Antibody edits against a Microbacteriaceae metallopeptidase family protein

An arginine on a loop marks this site on the target, a metallopeptidase family protein from Microbacteriaceae. Three side chains of the starting antibody Fv meet it, while others reach a strand and a helix. All structures and binding effects here are computed, not measured.

Target: MNTRRDLFEATVRASADYLVDLWPHELASLTIDVLPMPDQPEQVEGVARWRVVPSRMRVVLFRIPIERMSRLHRDDDWHRRLMVESCVFRAVGELIGKDPWELAPDRFRHG

Starting Fv: VH: EVQLVESGGGLIQPGGSLRLSCVVSGFLVSLQGISWIRQAPGKGLEWVSVIVLSGKTNYADSVKGRFTISRDSSQNTLYLQMNSLRAEDTAVYYCARGQNDFDAWGQGTLVTVSS VL: DIQMTQSPSPLSASVGDRVTITCQASQDISNDLNWYQQKPGKAPKLLIHDATTLQAGVPSRFSGSGSGTDFTFTISSLQPEDIATYYCQQSKTLPLTFGGGTKVEIK

Co-folded model of the target and the binder:
């Protein structure tokens, strides 16, 4: 397997596990897709990093746009993990109508 | 793209055990609901079991206590352990992505339970 | 358990005909109903989810309608490649249950 892709996927899973432990009722039906890029040009509203489908409790993460964002800051494993985690938190927050600090208070309180 | 490949089916006597495997590519088995659905020869579709992202499982009453769904994230593989098999368990077993609707399916693997 | 009753079964029609399949749930399932097409020897294929929403790549001649307990699947103009068995499936309550299927044949 691709080591960079494995790190991305592991971070997504760890972030999802953390949120499901905090919000077991709200996220009971959560699903997460990871795709390289948005597939449909007519569905693209710019360069999206994720899409939510509330009726399906589904988040779709777009790996390449998310990874590009980490390269604009600092491209090491720590910053890549933080960027991926932030995207998961923001996407799940959008899905269930919670701000990231509301969703994951311990992560944002200690900063 | 998305692909699910079932294996492990075969001929078994009543009371026997089999473990089915479903190797998945194109998505992460641990981040989605994934289910087993079966179809007896010449019959309709019957939902068997699901495992969801959180790891919670559910089963049809007809298999509860005898079948166990599980997954291995490192192998991107879904399993169905089938114990105490009965003639009425004879079916093609499909692995399918989903927990509500099933938008990707494997080709199925045949389980025949016969004396 | 929610019982799903499909009719007719079987169904014979000519190429170009409008084909209608009905599915009735034993209790209210809102719009939590899916339709599948299964060709002989193949796995089912999801065509419609949430009663009316077509899956990507599914031809527009396929449509679904209904809510509550009564649902309809329609092929506006039957094509030779539409020979298959069609299943409805409710997703409101576990255990998930399928209709008995409707085999569509060409006359």
């Amino acid at each position: 397997m691709n080591t960079r892709r494995d790190l991305f996927e592991a971070t997504v899973r760890a972030s999802a596990d953390y949120l499901v432990d905090l919000w077991p009722h709200e996220l009971a039906s959560l699903t997460i897709d990871v795709l390289p890029m948005p597939d449909q040009p007519e569905q693209v509203e710019g360069v999206a990093r994720w899409r939510v489908v509330p009726s399906r409790m589904r988040v779709v993460l777009f790996r390449i746009p998310i990874e590009r964002m980490s390269r604009l800051h600092r491209d090491d494993d720590w910053h890549r993990r933080l960027m991926v985690e932030s995207c998961v938190f923001r996407a799940v927050g959008e899905l269930i109508g919670k701000d990231p600090w509301e969703l994951a208070p311990d992560r944002f309180r200690h900063g | 793209e998305v692909q699910l490949v079932e294996s492990g089916g075969g001929l078994i006597q009543p009371g026997g055990s089999l473990r089915l495997s479903c190797v998945v590519s194109g998505f992460l088995v641990s981040l989605q609901g994934i289910s087993w659905i079966r179809q007896a020869p010449g019959k309709g579709l019957e939902w068997v079991s699901v495992i969801v992202l959180s790891g919670k499982t559910n089963y049809a009453d007809s298999v509860k206590g005898r079948f166990t769904i599980s997954r291995d994230s490192s192998q991107n593989t879904l399993y169905l352990q089938m114990n105490s098999l009965r003639a009425e368990d004879t079916a093609v077993y499909y692995c399918a992505r989903g927990q509500n609707d099933f938008d990707a399916w494997g080709q199925g693997t045949l389980v025949t339970v016969s004396s | 358990d929610i019982q799903m009753t499909q009719s007719p079964s079987p169904l014979s029609a000519s190429v170009g005909d409008r084909v209608t399949i009905t599915c009735q749930a034993s209790q209210d399932i809102s719009n939590d109903l899916n339709w599948y097409q299964q060709k002989p020897g193949k796995a089912p294929k999801l065509l419609i989810h949430d009663a009316t929403t077509l899956q990507a790549g599914v031809p527009s001649r396929f449509s679904g309608s209904g809510s509550g307990t009564d649902f309809t699947f329609t092929i506006s103009s039957l094509q030779p490649e539409d020979i298959a068995t069609y299943y409805c499936q409710q997703s409101k309550t576990l255990p998930l249950t399928f209709g008995g299927g409707t085999k569509v044949e060409i006359k």

H: and L: mark the binder's heavy and light chains, each numbered sequentially; unprefixed residues are the target's.

1. Q: What comes of threonine in place of H:Gln32 and glutamate in place of H:Asp103? A: Predicted binding is much stronger, and this becomes the parent sequence. H:Thr32 gives up a hydrogen bond to Asp33, but H:Glu103 in CDR-H3 forms salt bridges with Arg56 and Arg58. Glutamate's extra carbon may help it reach them.

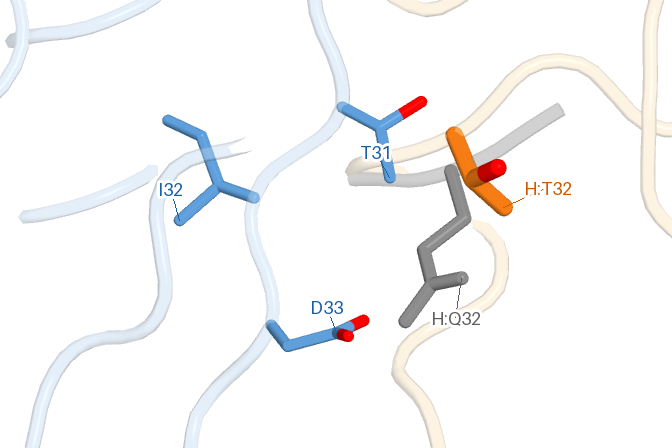
Threonine (orange) in place of H:Gln32 (gray), beside target Thr31 and Asp33 (blue). Throughout, dashed lines are the polar contacts of just the one model drawn; some don't hold up in repeat predictions, and the text doesn't count them.

2. Q: What about leucine in place of H:Phe27, valine in place of H:Leu53, glycine in place of H:Arg97 and arginine in place of L:Gln55? A: The design greatly underperforms in silico, with no reliable pose. Glycine cannot keep H:Arg97's salt bridge to Asp33, and the new arginine might repel Arg56.

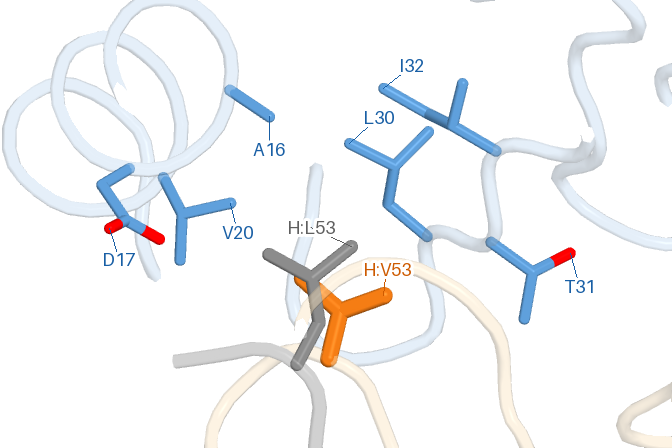
Valine in place of H:Leu53, near Leu30.

3. Q: How do methionine in place of H:Ile34 and glutamate in place of H:Asp101 fare? A: Predicted affinity is far lower. H:Asn100 loses its hydrogen bond to Ser29, but H:Glu101 still pairs with Arg56 and H:Met34 makes no steady contact, so the contacts explain little.

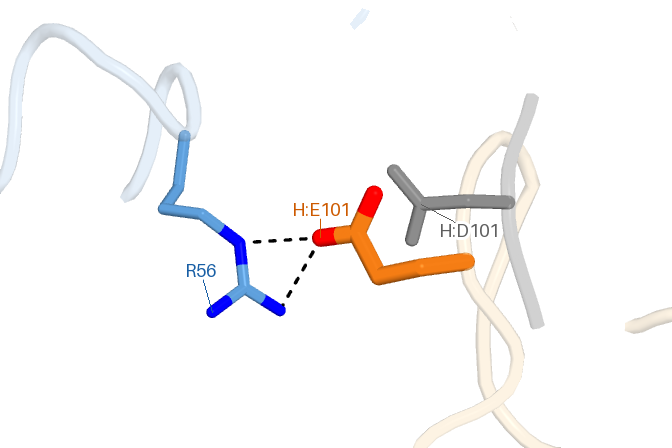
Glutamate in place of H:Asp101, near Arg56.

4. Q: What follows from glycine in place of H:Ser30, asparagine in place of H:Thr32, valine in place of H:Arg97 and glutamine in place of L:His49? A: The predicted effect is strongly negative. The pose is uncertain, but losing the arginine that paired with Asp33 and the histidine that rested against Arg56 could both matter.

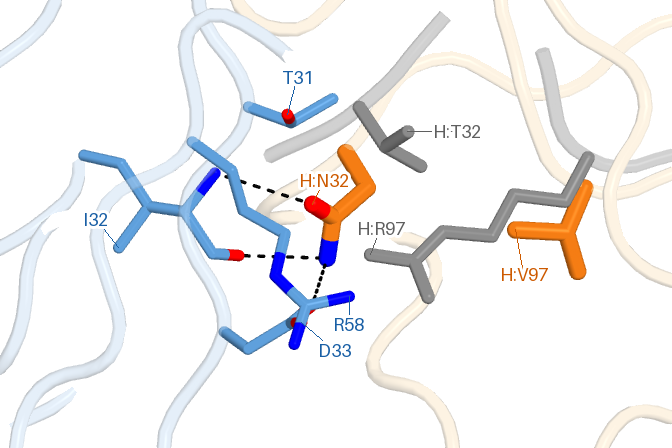
Asparagine in place of H:Thr32 and valine in place of H:Arg97, near Asp33.

5. Q: And tyrosine in place of H:Leu53, with aspartate in place of H:Glu103? A: Predicted binding is much weaker, and no dependable pose emerges. Tyrosine may crowd Leu30, where leucine fitted, and the shorter acid may reach Arg56 and Arg58 less comfortably.

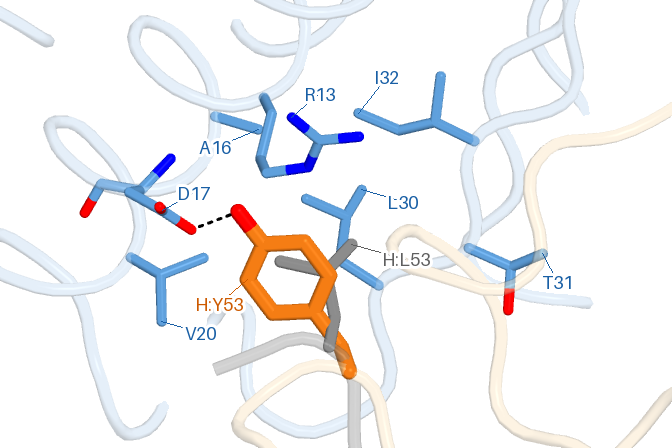
Tyrosine in place of H:Leu53, near Leu30.

6. Q: What do valine in place of H:Ser54 and glutamine in place of H:Arg97 do? A: They are predicted to destabilize the complex severely, leaving its geometry unsettled. H:Ser54 only grazed Val20, so losing the charge opposite Asp33 seems the likelier cause.

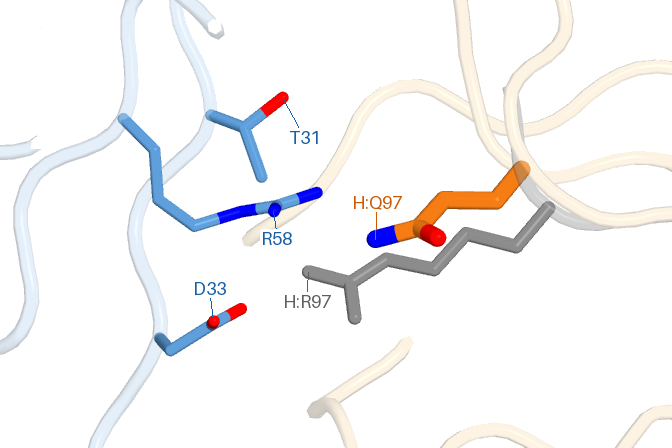
Glutamine in place of H:Arg97, near Asp33 and Arg58.

7. Q: What about isoleucine in place of H:Thr57 and glutamate in place of L:Gln55? A: Predicted affinity is higher, and both edits carry forward. H:Ile57 makes no steady contact. L:Glu55 in CDR-L2 turns a glancing touch on Arg56 into a salt bridge, plausibly outweighing L:His49's lost hydrogen bond there.

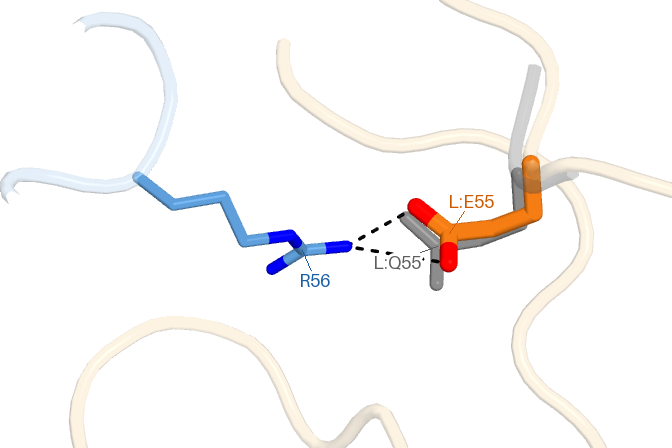
Glutamate in place of L:Gln55, near Arg56.

8. Q: How do arginine in place of H:Ser30, isoleucine in place of H:Leu31, valine in place of H:Ser54 and serine in place of H:Arg97 fare? A: The design underperforms in silico and docks differently. H:Val54 takes over H:Leu31's backbone hydrogen bond with Ile32, H:Arg30 lies against Asp39, and the salt bridge from H:Arg97 to Asp33 disappears.

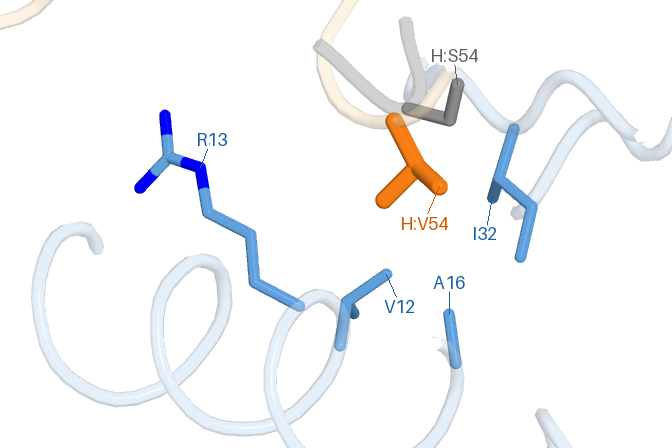
Valine in place of H:Ser54, near Arg13 and Ile32, with the old binder overlaid on the new pose.

9. Q: What comes of leucine in place of H:Phe27 and glutamate in place of H:Asp101? A: Predicted binding is essentially unchanged, so the parent sequence stays. Either acid pairs with Arg56, and new packing of H:Thr32 against Thr31 may offset lost hydrogen bonds to Ala28 and Ser29. This casts suspicion on design 3's methionine.

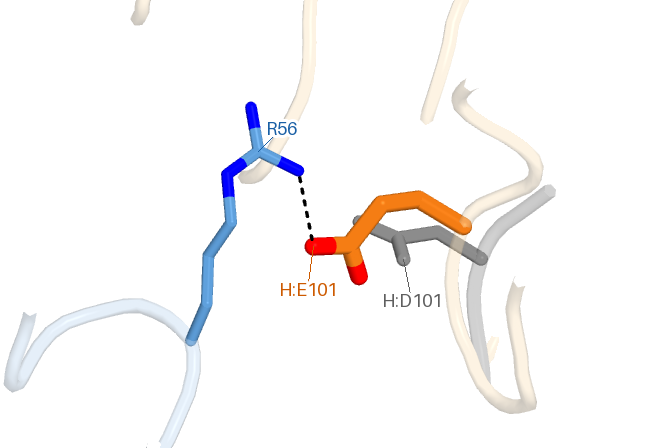
Glutamate in place of H:Asp101, beside Arg56.

10. Q: And glutamate in place of H:Leu31, with aspartate in place of H:Gly33? A: Predicted affinity is far lower, without a trustworthy pose. Leucine nestled against Val12, Arg13 and Ile32, a largely nonpolar patch where burying a charge is probably costly.

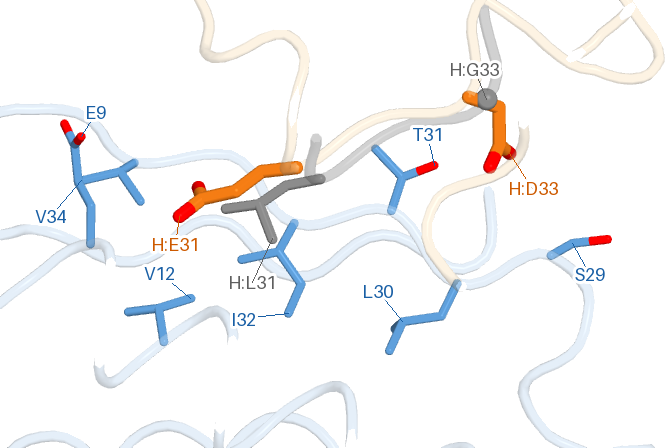
Glutamate in place of H:Leu31 and aspartate in place of H:Gly33, overlaid on the earlier pose near Val12 and Ile32.

11. Q: What do glutamine in place of H:Glu103 and tyrosine in place of L:Asp50 do? A: The predicted effect is negative. L:Tyr50 loses a faint contact with Ser55. Glutamine still lies against Arg56 but cannot form salt bridges with it or Arg58, suggesting that charge matters beyond shape.

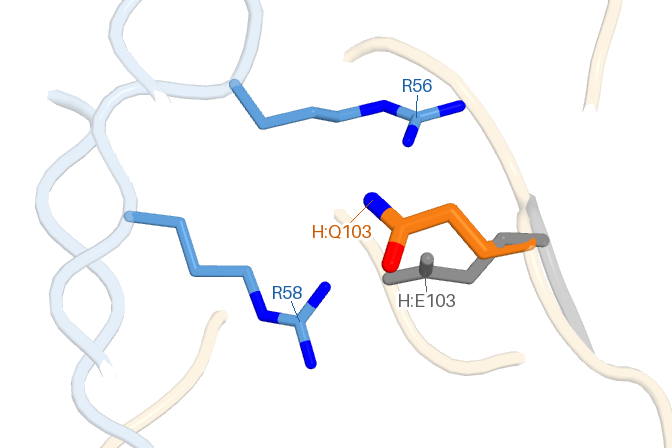
Glutamine in place of H:Glu103, near Arg56 and Arg58.

12. Q: What follows from leucine in place of H:Phe27, aspartate in place of H:Ser30, glycine in place of H:Asn100 and glutamate in place of H:Asp101? A: The design outperforms the parent sequence in silico and replaces it. H:Asp30 in CDR-H1 packs against the helix's Arg13 and forms a salt bridge with it. H:Gly100 drops a hydrogen bond to Ser29, while H:Gln99 gains one to that residue's backbone. The other two edits were neutral together in design 9, so aspartate, glycine or both probably supply the gain.

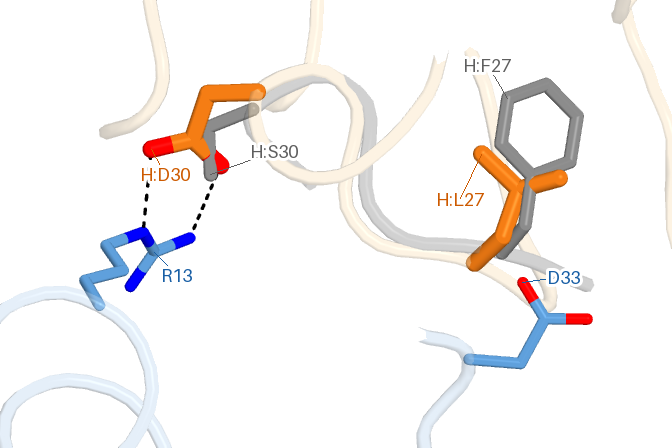
Aspartate in place of H:Ser30 and leucine in place of H:Phe27, with Arg13 and Asp33.

13. Q: How about threonine in place of H:Leu28 and aspartate in place of H:Glu103? A: Predicted binding is weaker. Threonine trades packing against Glu9 for a hydrogen bond; aspartate keeps both salt bridges but no longer packs against Arg56. Polar contacts apparently cannot replace the close fit.

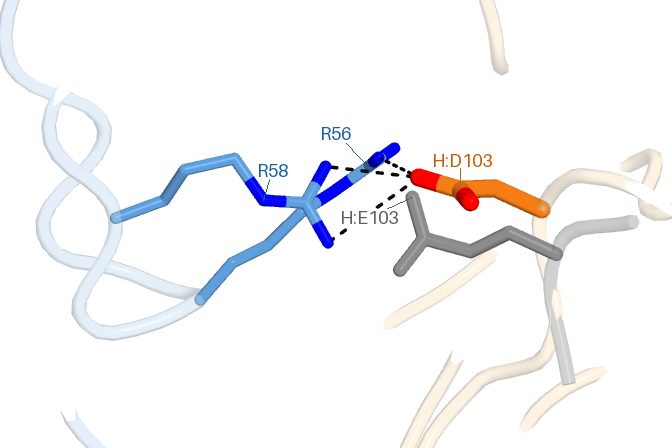
Aspartate in place of H:Glu103, near Arg56 and Arg58.

14. Q: What comes of serine in place of H:Asp30, histidine in place of H:Thr32, methionine in place of H:Ile34 and asparagine in place of H:Gly100? A: Predicted affinity is lower. Histidine adds hydrogen bonds to Asp33 and Ile32's backbone, but losing the Arg13 salt bridge and H:Gln99's bond to Ser29 may cost more.

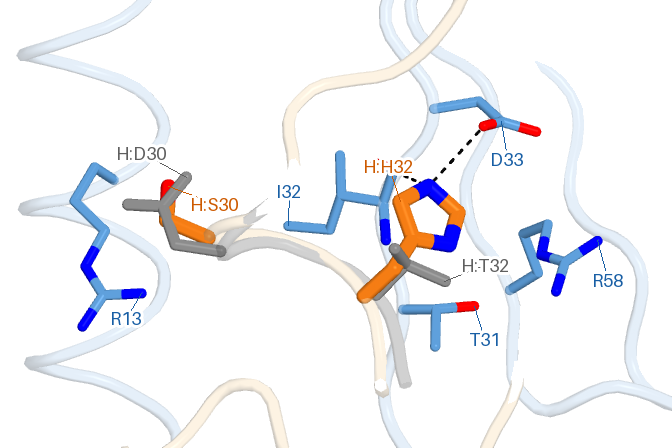
Histidine in place of H:Thr32 and serine in place of H:Asp30, with Arg13 and Asp33.

15. Q: And tyrosine in place of H:Asp30, asparagine in place of H:Ser54, alanine in place of H:Gln99 and aspartate in place of H:Glu103? A: This set is predicted to destabilize the complex greatly. No pose is convincing, perhaps because the side chains that bonded to Arg13 and Ser29 are gone.

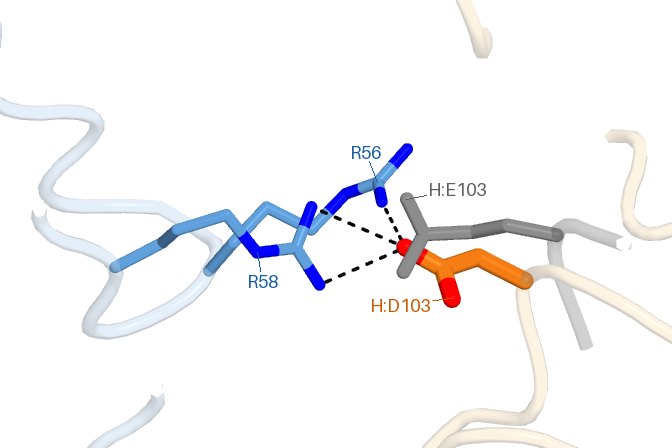
Aspartate in place of H:Glu103, with Arg56 and Arg58.

16. Q: How do isoleucine in place of H:Leu31 and leucine in place of H:Arg97 fare? A: Predicted binding is much weaker, and the placement is unreliable. Isoleucine branches nearer the backbone and may disturb the hydrogen bond with Ile32, while leucine offers Asp33 no charge.

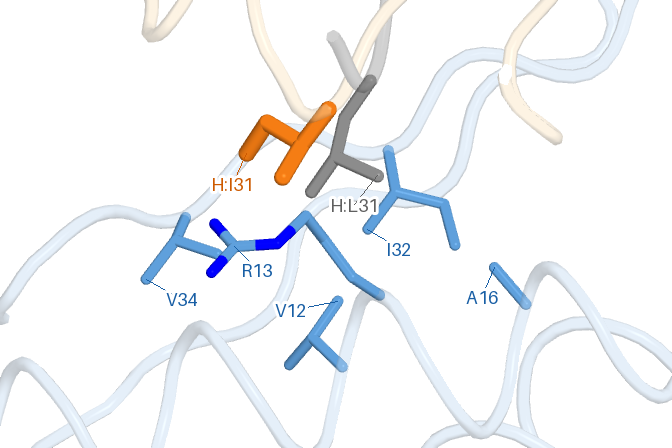
Isoleucine in place of H:Leu31, near Arg13 and Ile32.

17. Q: What about valine in place of H:Gly26, leucine in place of H:Thr32, arginine in place of L:His49 and glutamate in place of L:Asp50? A: The predicted effect is sharply negative, with the pose in doubt. Every edit adds bulk, and arginine may repel Arg56, which histidine hydrogen-bonded.

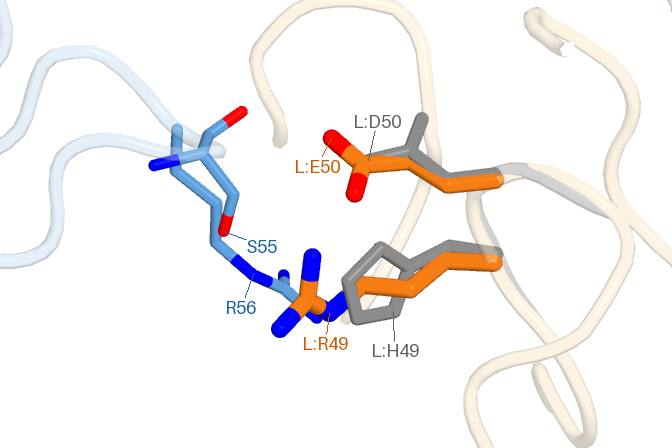
Arginine in place of L:His49 and glutamate in place of L:Asp50, overlaid on the earlier pose near Ser55 and Arg56.

18. Q: What do phenylalanine in place of both H:Leu28 and H:Leu31, glutamate in place of H:Ser54 and histidine in place of L:Glu55 do? A: The design underperforms heavily in silico. The rings pack broadly across helix and strand, but apparently cannot make up for losses that include H:Leu31's backbone bond with Ile32 and L:Glu55's salt bridge with Arg56.

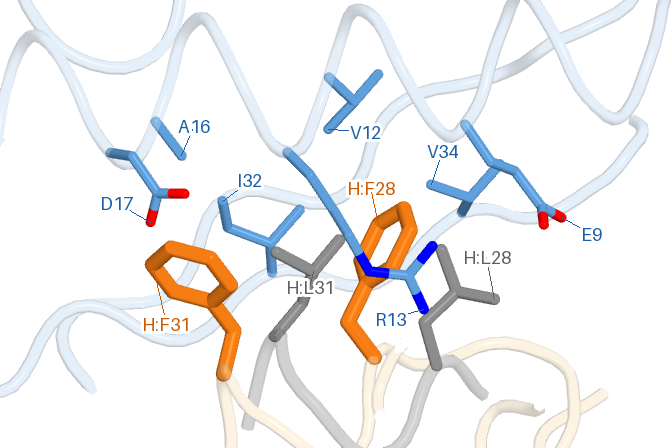
Phenylalanine in place of H:Leu28 and H:Leu31, near Val12, Ala16 and Ile32.

Design 12 is the best overall, carrying the edits of designs 1 and 7 as well as its own. Its predicted binding is far stronger than the starting Fv's, and its interface is confidently modelled.

Final Fv: VH: EVQLVESGGGLIQPGGSLRLSCVVSGLLVDLTGISWIRQAPGKGLEWVSVIVLSGKINYADSVKGRFTISRDSSQNTLYLQMNSLRAEDTAVYYCARGQGEFEAWGQGTLVTVSS VL: DIQMTQSPSPLSASVGDRVTITCQASQDISNDLNWYQQKPGKAPKLLIHDATTLEAGVPSRFSGSGSGTDFTFTISSLQPEDIATYYCQQSKTLPLTFGGGTKVEIK

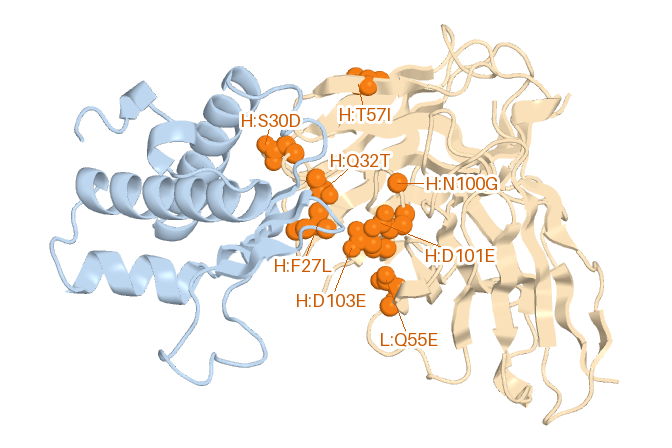
The final complex, with the target pale blue, the binder pale orange and changed side chains as orange spheres.

The predictions favor acids facing the target's arginines: H:Glu103 between Arg56 and Arg58, L:Glu55 and either acid at H:101 beside Arg56, and H:Asp30 against Arg13. Asp33 calls for the opposite charge, H:Arg97; every design replacing it underperforms in silico, though always alongside other edits. Leucines at H:28, H:31 and H:53 supply packing, while hydrogen bonds join H:Leu31's backbone to Ile32, H:Gln99 to Ser29 and L:His49 to Arg56.

With the same caution about combined edits, the predictions disfavor added positive charge near Arg56, a shorter or neutral side chain at H:103, charge or branching near the backbone at H:31, and aromatic rings in place of those leucines.